The target was a RelE/ParE family toxin from a type II toxin-antitoxin system of Microbacterium. The site lay mainly on two of its helices, which offered a hydrophobic patch bordered by polar and acidic side chains, and it extended to a short stretch near the N-terminus.

Target sequence: MTKKWVRTRTTAETELQSAIAYYLDEGAADAALGLVDEFEAALDAIGSHPTIGSPRLEIELGIPGVRVFALRTYPYVIIYFDTPEFVDVRHVLHSSRDIPNRLAD

Starting sequence of the 85-residue minibinder: MDEEELEKKGERVRREFREELEKVEKEEGLDDEERIQKIAAILKRIQSKALAQTTDPKQKLYIYLIFRLMGSWLIRYYAERRKRQ

Every structure and outcome here was a computational prediction, untested by experiment. In the starting model, the binder's third helix lay across the target's hydrophobic patch (Leu16, Ile20, Ala21, Leu24, Ala29, Ala32, Leu33 and Val36), while its first helix ran beside target residues Glu13 to Asp25. Each round mutated the reference, meaning the best design up to that point.

The first round put aspartate in place of Glu7, in the binder's first helix, and predicted binding was on par with the reference. Both side chains packed against target Ser18 and hydrogen-bonded to it, so the shorter acid apparently reached far enough. Glutamate stayed.

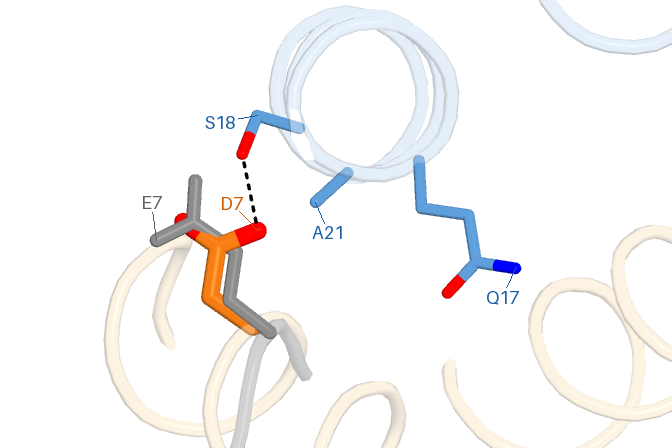
Aspartate in place of Glu7 near target Gln17, Ser18 and Ala21, with the old side chain gray, the new one orange and target residues blue. Each close-up shows one of several predicted models, with close polar atoms joined by dashes; the text counts only contacts that most of the models share.

With threonine in place of Lys58 and phenylalanine in place of Leu65, both in the third helix, computed affinity fell sharply. Lys58 had lain against target Leu24 and formed a salt bridge with Asp25, while Leu65 had sat among target Ile20, Ala32, Leu33 and Val36. The variant could not be placed reliably and was dropped. A lost charge pair, an oversized ring or both may have been responsible.

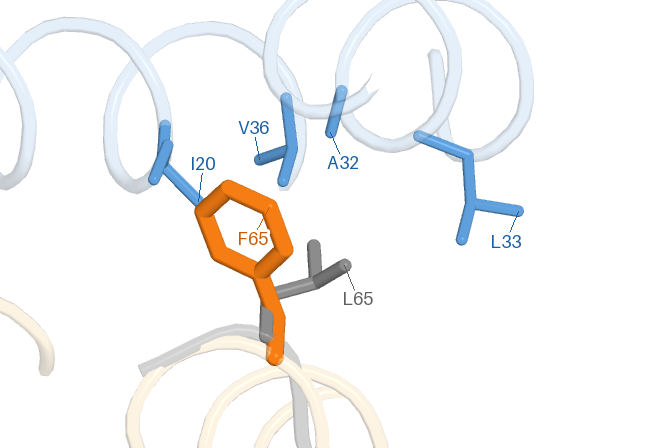
Phenylalanine in place of Leu65 among target Ile20, Ala32, Leu33 and Val36, with the variant laid onto the earlier pose.

Valine in place of Met1, at the binder's N-terminus, gave a better predicted binder. Either residue only grazed target Asp25, so the contacts offered no explanation. Val1 entered the reference.

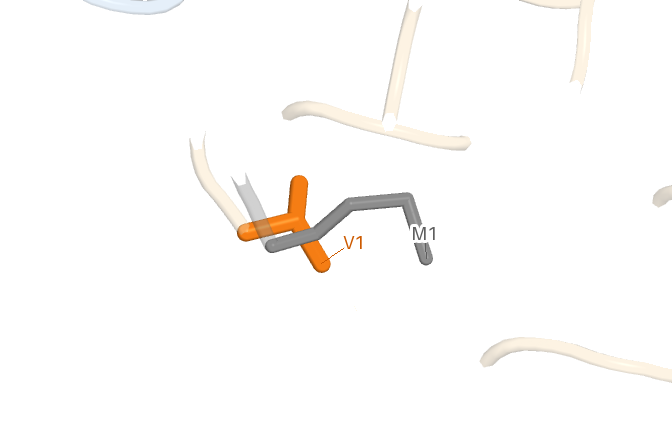
Valine in place of Met1, with no target residue close enough to be drawn.

Glutamine in place of Glu3, together with arginine in place of Lys83, strengthened the modelled interface. Glu3, in the first helix, had packed on target Ala21, Tyr22 and Asp25, holding its negative charge close to that aspartate. Glutamine kept the packing without the charge and added a hydrogen bond to the backbone of target Ser18. Position 83, at the end of the third helix, merely brushed the target's N-terminus with either side chain. Relief of repulsion was a plausible explanation, though this round could not separate the mutations. Both were kept.

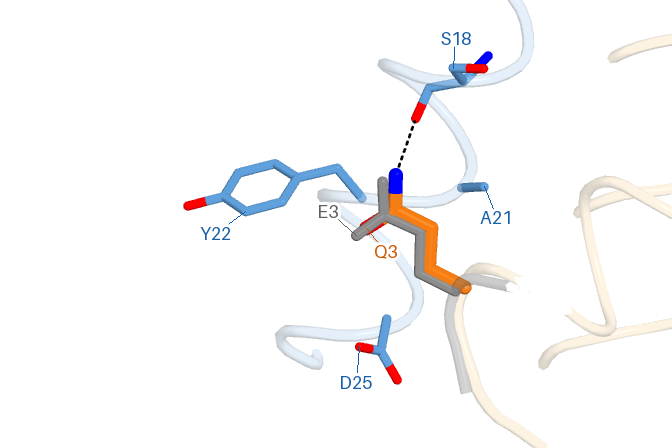
Glutamine in place of Glu3 beside target Ser18, Ala21, Tyr22 and Asp25.

The next variant carried alanine in place of both Leu43 and Lys58 of the binder, and it was predicted to bind more weakly than the reference. Position 43, in the second helix, had no lasting target contact either way. Ala58 lost the salt bridge to target Asp25 and scarcely reached Leu24, and new packing of binder Leu61 on target Leu33 and binder Trp73 on target Glu13 evidently did not compensate. Losing the lysine was the visible cost, but removing Leu43 might also have disturbed the binder's fold. Neither alanine was retained.

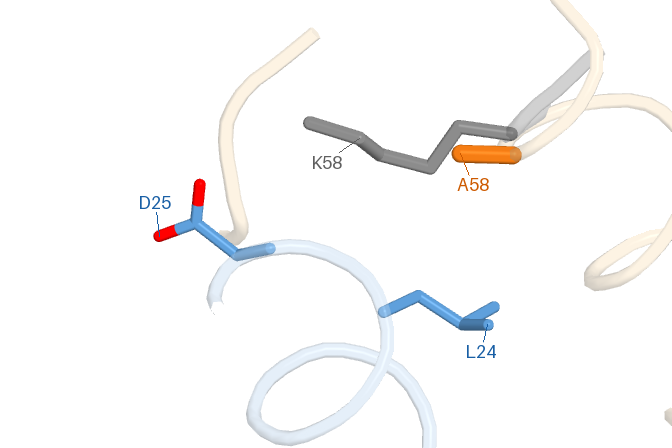
Alanine in place of Lys58 near target Leu24 and Asp25.

After arginine was put in place of Lys58 and alanine in place of Leu61, predicted affinity was much lower. Arginine preserved the salt bridge to target Asp25 and the contact with Leu24. One turn along the helix, Leu61 had covered target Leu24 and Ala29, whereas alanine reached only Leu24, and binder Leu69 also lost its packing on target Phe39. I suspected the thinner hydrophobic cover, although the arginine could not be cleared. The reference stood.

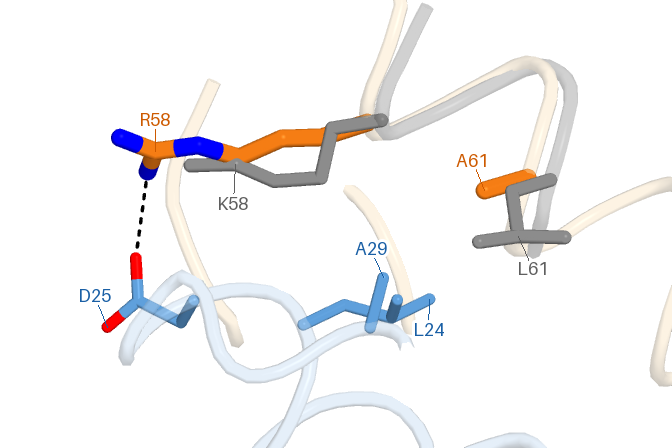
Arginine in place of Lys58 and alanine in place of Leu61, by target Leu24, Asp25 and Ala29.

With methionine in place of Gln59, in the third helix, the binder was expected to bind better. Neither residue made a steady contact with the target, so any benefit was presumably indirect, perhaps through the helix that carried the neighboring interface residues. Met59 was carried forward.

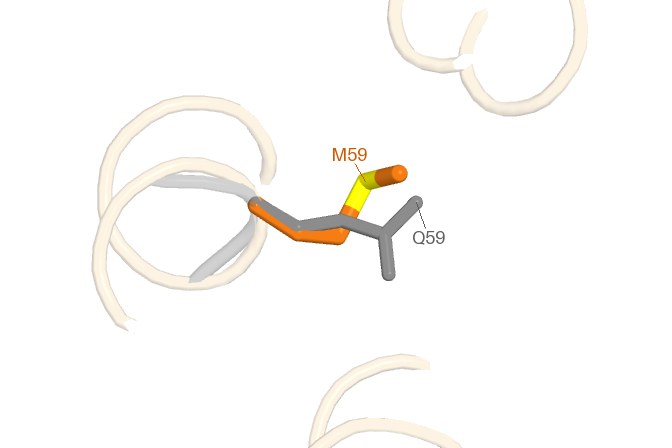
Methionine in place of Gln59, with no target residue near enough to show.

Phenylalanine in place of Ile66, also in the third helix, weakened the interface in the model. Both residues packed on target Gln17, but the surroundings shifted. Binder Arg14 gave up its packing on target Thr14 and Gln17 and its hydrogen bond to that threonine, pairing with Glu13 instead, while binder Trp73 gained contact with target Glu13 and Leu16. The larger ring may have crowded this spot, and isoleucine stayed.

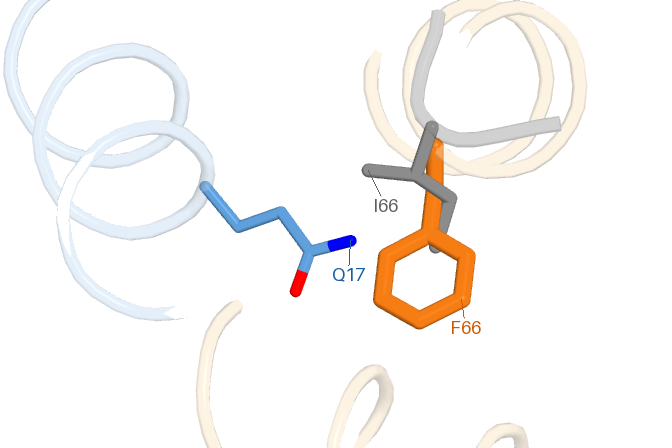
Phenylalanine in place of Ile66 against target Gln17.

A variant with methionine in place of Leu6 and threonine in place of Arg14, both in the binder's first helix, had stronger predicted binding than the reference. Leu6 had touched only target Ala21, while the longer, flexible methionine also reached Leu24 and Asp25. The new threonine kept a hydrogen bond to target Gln17 but shed the arginine's other contacts, and binder Arg18 gained a hydrogen bond to target Thr10. Wider packing or a better-seated helix could have accounted for the gain. Both mutations joined the reference.

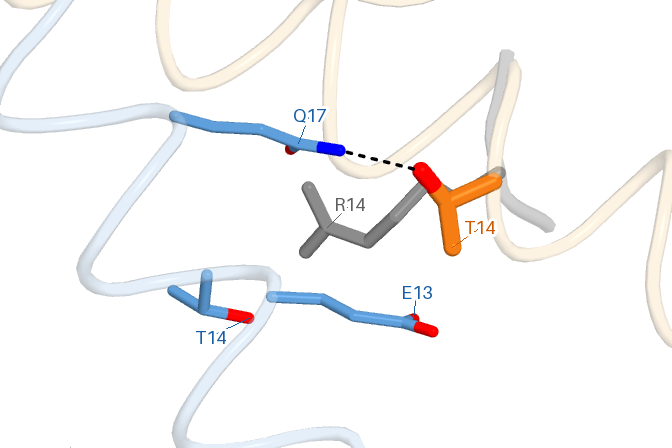
Threonine in place of binder Arg14 near target Glu13, Thr14 and Gln17.

With phenylalanine in place of Tyr62, in the third helix, computed affinity was essentially unchanged. Either ring lay on target Gln17, Ile20, Ala21 and Leu24, suggesting that the ring did the work and the hydroxyl added little. Tyrosine was retained.

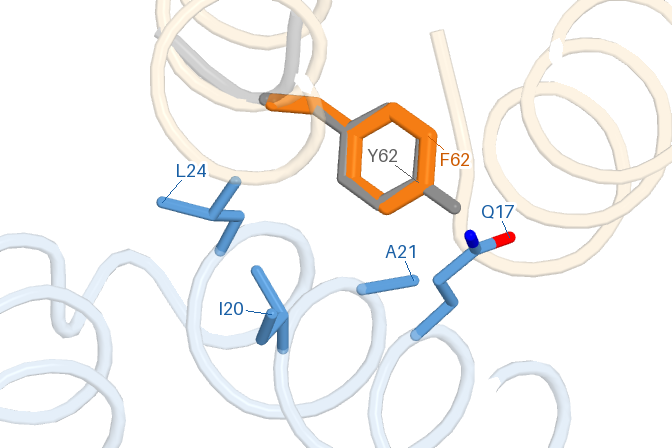
Phenylalanine in place of Tyr62 over target Gln17, Ile20, Ala21 and Leu24.

Glutamate in place of Leu65 made for a far poorer predicted binder. The leucine had nestled among target Ile20, Ala32, Leu33 and Val36, and without it no convincing complex emerged. Burying a carboxylate there would mean stripping its water with no positive partner to compensate, which probably explained the loss. The mutation was discarded.

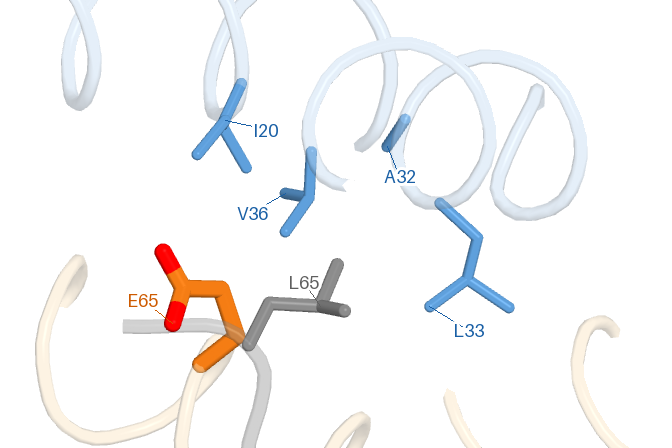
Glutamate in place of Leu65, with target Ile20, Ala32, Leu33 and Val36.

Asparagine in place of Asp2, in the binder's N-terminal loop, left the modelled interface about as strong as before. Both residues made only glancing contact with target Asp25, so this charge was probably too peripheral to matter. Asp2 stayed.

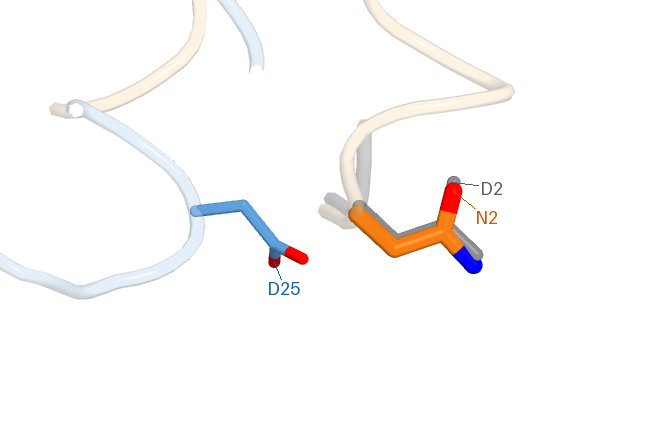
Asparagine in place of Asp2 near target Asp25.

Phenylalanine in place of Tyr62 was then combined with lysine in place of Arg83, and predicted binding matched the reference. The ring kept its packing, and the lysine skimmed target Thr2 and Lys3, where the arginine by now had no steady contact. Since Phe62 alone had been neutral, position 83 seemed indifferent to the swap, which pointed to Gln3 as the likelier source of the earlier joint gain. Neither mutation was adopted.

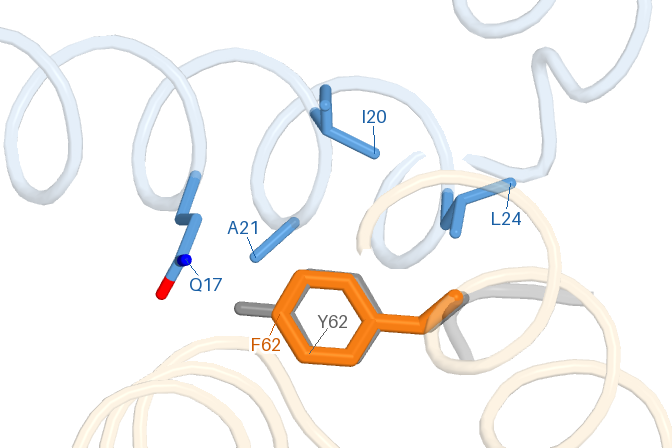
Phenylalanine in place of Tyr62 beside target Gln17, Ile20, Ala21 and Leu24.

Following the mutation to glutamine in place of Glu11, in the first helix, expected affinity held level. Both side chains hardly reached target Gln17, so the charge seemed to have little bearing on the interface. The reference was unchanged.

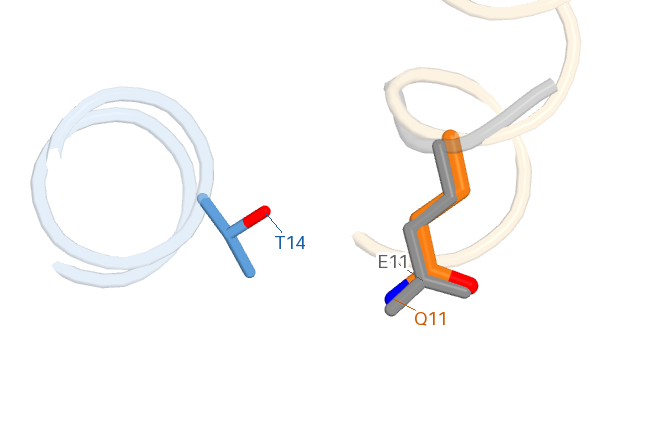
Glutamine in place of Glu11 near target Thr14.

With methionine in place of Arg68 and tyrosine in place of Arg76, both in the third helix, the binder was predicted to be far inferior. Arg68 had rested on target Val36 while forming salt bridges with Asp37 and Glu40, and Arg76 had hydrogen-bonded to the backbone of target Val6. The variant found no dependable position and was set aside. Methionine could mimic arginine's aliphatic stem but not its charge, though the change at 76 may have contributed too.

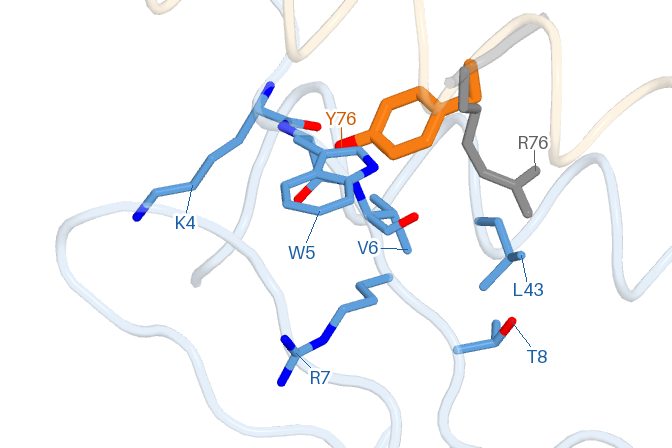
Tyrosine in place of Arg76 near target Trp5, Val6, Arg7 and Thr8, with the variant laid onto the earlier pose.

Leucine in place of Met6, paired with phenylalanine in place of Tyr62, left the computed interface roughly as strong. The ring packed as before, while leucine drew back to target Ala21 alone. Binder Arg18 lost its hydrogen bond to target Thr10, and binder Leu65 its contact with target Ile20. Methionine's extra reach thus looked dispensable, hinting that the threonine at binder position 14 had mattered more when the two arrived together. The reference stayed.

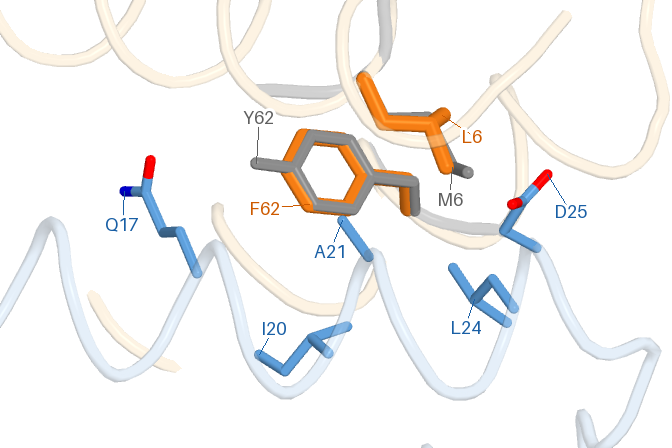
Leucine in place of Met6 and phenylalanine in place of Tyr62, by target Gln17, Ile20, Ala21, Leu24 and Asp25.

The variant with tyrosine in place of Asp2 and histidine in place of Gln3 showed much weaker predicted binding. Locally little changed, as tyrosine grazed target Asp25 and histidine packed on target Ala21, Tyr22 and Asp25. However, binder Lys58 exchanged its salt bridge with Asp25 for a hydrogen bond to that residue's backbone, and binder Arg18 lost its bond to target Thr10. One or both rings may have upset the arrangement around Asp25. Neither was kept.

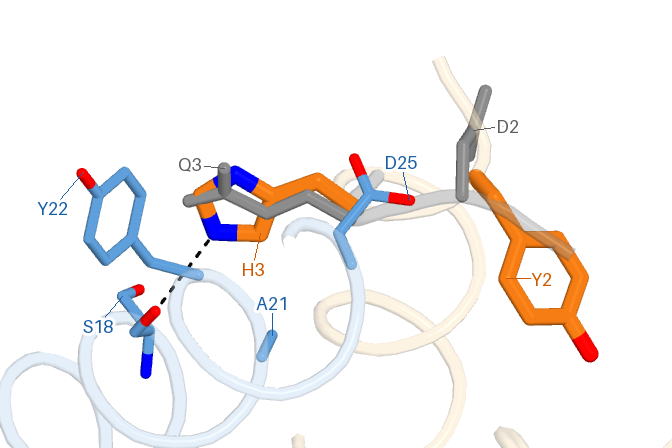
Tyrosine in place of Asp2 and histidine in place of Gln3, near target Ser18, Ala21, Tyr22 and Asp25.

With glutamate in place of Asp2 and leucine in place of Arg68, modelled affinity dropped steeply. No reliable binding position was found, and the pair was rejected. Position 2 was peripheral and had tolerated asparagine, whereas leucine could not replace the arginine's salt bridges to target Asp37 and Glu40. As with methionine, losing the charge at 68 seemed the likely cause, although it was never tested alone.

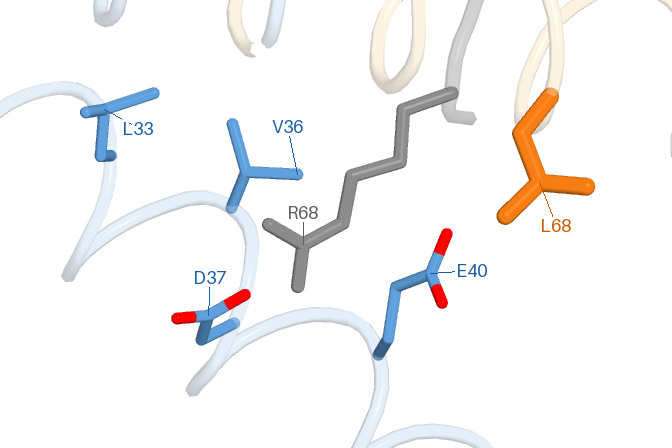
Leucine in place of Arg68 near target Leu33, Val36, Asp37 and Glu40.

Glutamate in place of Leu61 with arginine in place of Leu65 produced a much worse predicted binder. Both leucines had covered the hydrophobic patch, and the variant docked differently, with Glu61 packing on target Arg7 and Thr8 and hydrogen-bonding to the latter, and Arg65 pairing with target Glu40 and Asp44. The charged side chains had apparently found polar partners at the expense of the original fit. The leucines stayed.

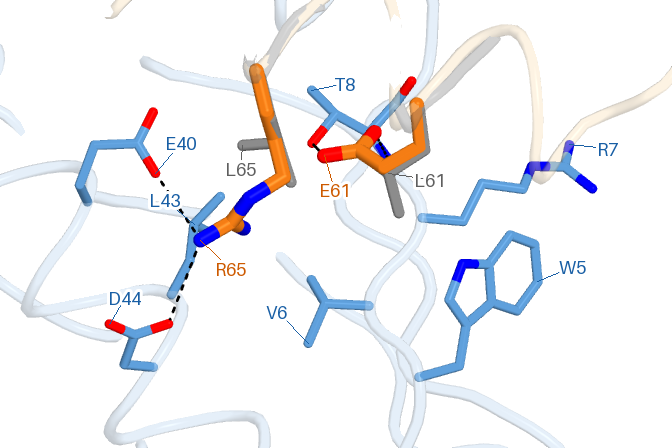
Glutamate in place of Leu61 and arginine in place of Leu65 near target Arg7, Thr8, Glu40 and Asp44, with the old binder laid onto the new pose.

The best design overall was therefore the reference established in the ninth round, carrying Val1, Gln3, Met6, Thr14, Met59 and Arg83. Its interface was modelled with confidence, and it was predicted to bind far better than the starting design.

Final sequence: VDQEEMEKKGERVTREFREELEKVEKEEGLDDEERIQKIAAILKRIQSKALAQTTDPKMKLYIYLIFRLMGSWLIRYYAERRRRQ

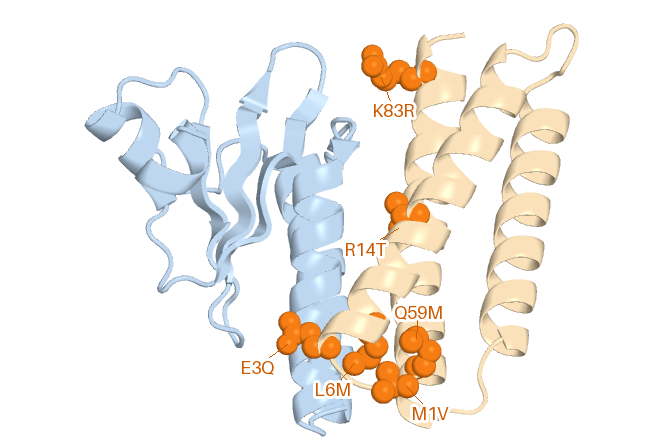
The final complex, with the target pale blue, the binder pale orange and side chains that differ from the start as orange spheres.

The predictions favored a binder whose third helix laid hydrophobic side chains on the target's patch: leucine at 61 and 65, an aromatic ring at 62 with or without a hydroxyl, and isoleucine over phenylalanine at 66. Binder Leu69, never varied, extended this surface to target Leu16, Val36 and Phe39. Positive charges flanked it, with Lys58 facing target Asp25 and Arg68 facing target Asp37 and Glu40.

On the first helix, the models favored neutral glutamine at 3 and, more tentatively, threonine at 14, while accepting either acid at 7 and leucine or methionine at 6. Val1 and Met59 helped for reasons the contacts did not reveal. The predictions argued against charge on the hydrophobic patch, especially at 65, and against an acid pressed close to target Asp25. With less certainty, since these mutations came in pairs, they also disfavored shrinking Leu61, enlarging Leu65, placing rings at 2 and 3 together, and removing either flanking positive charge.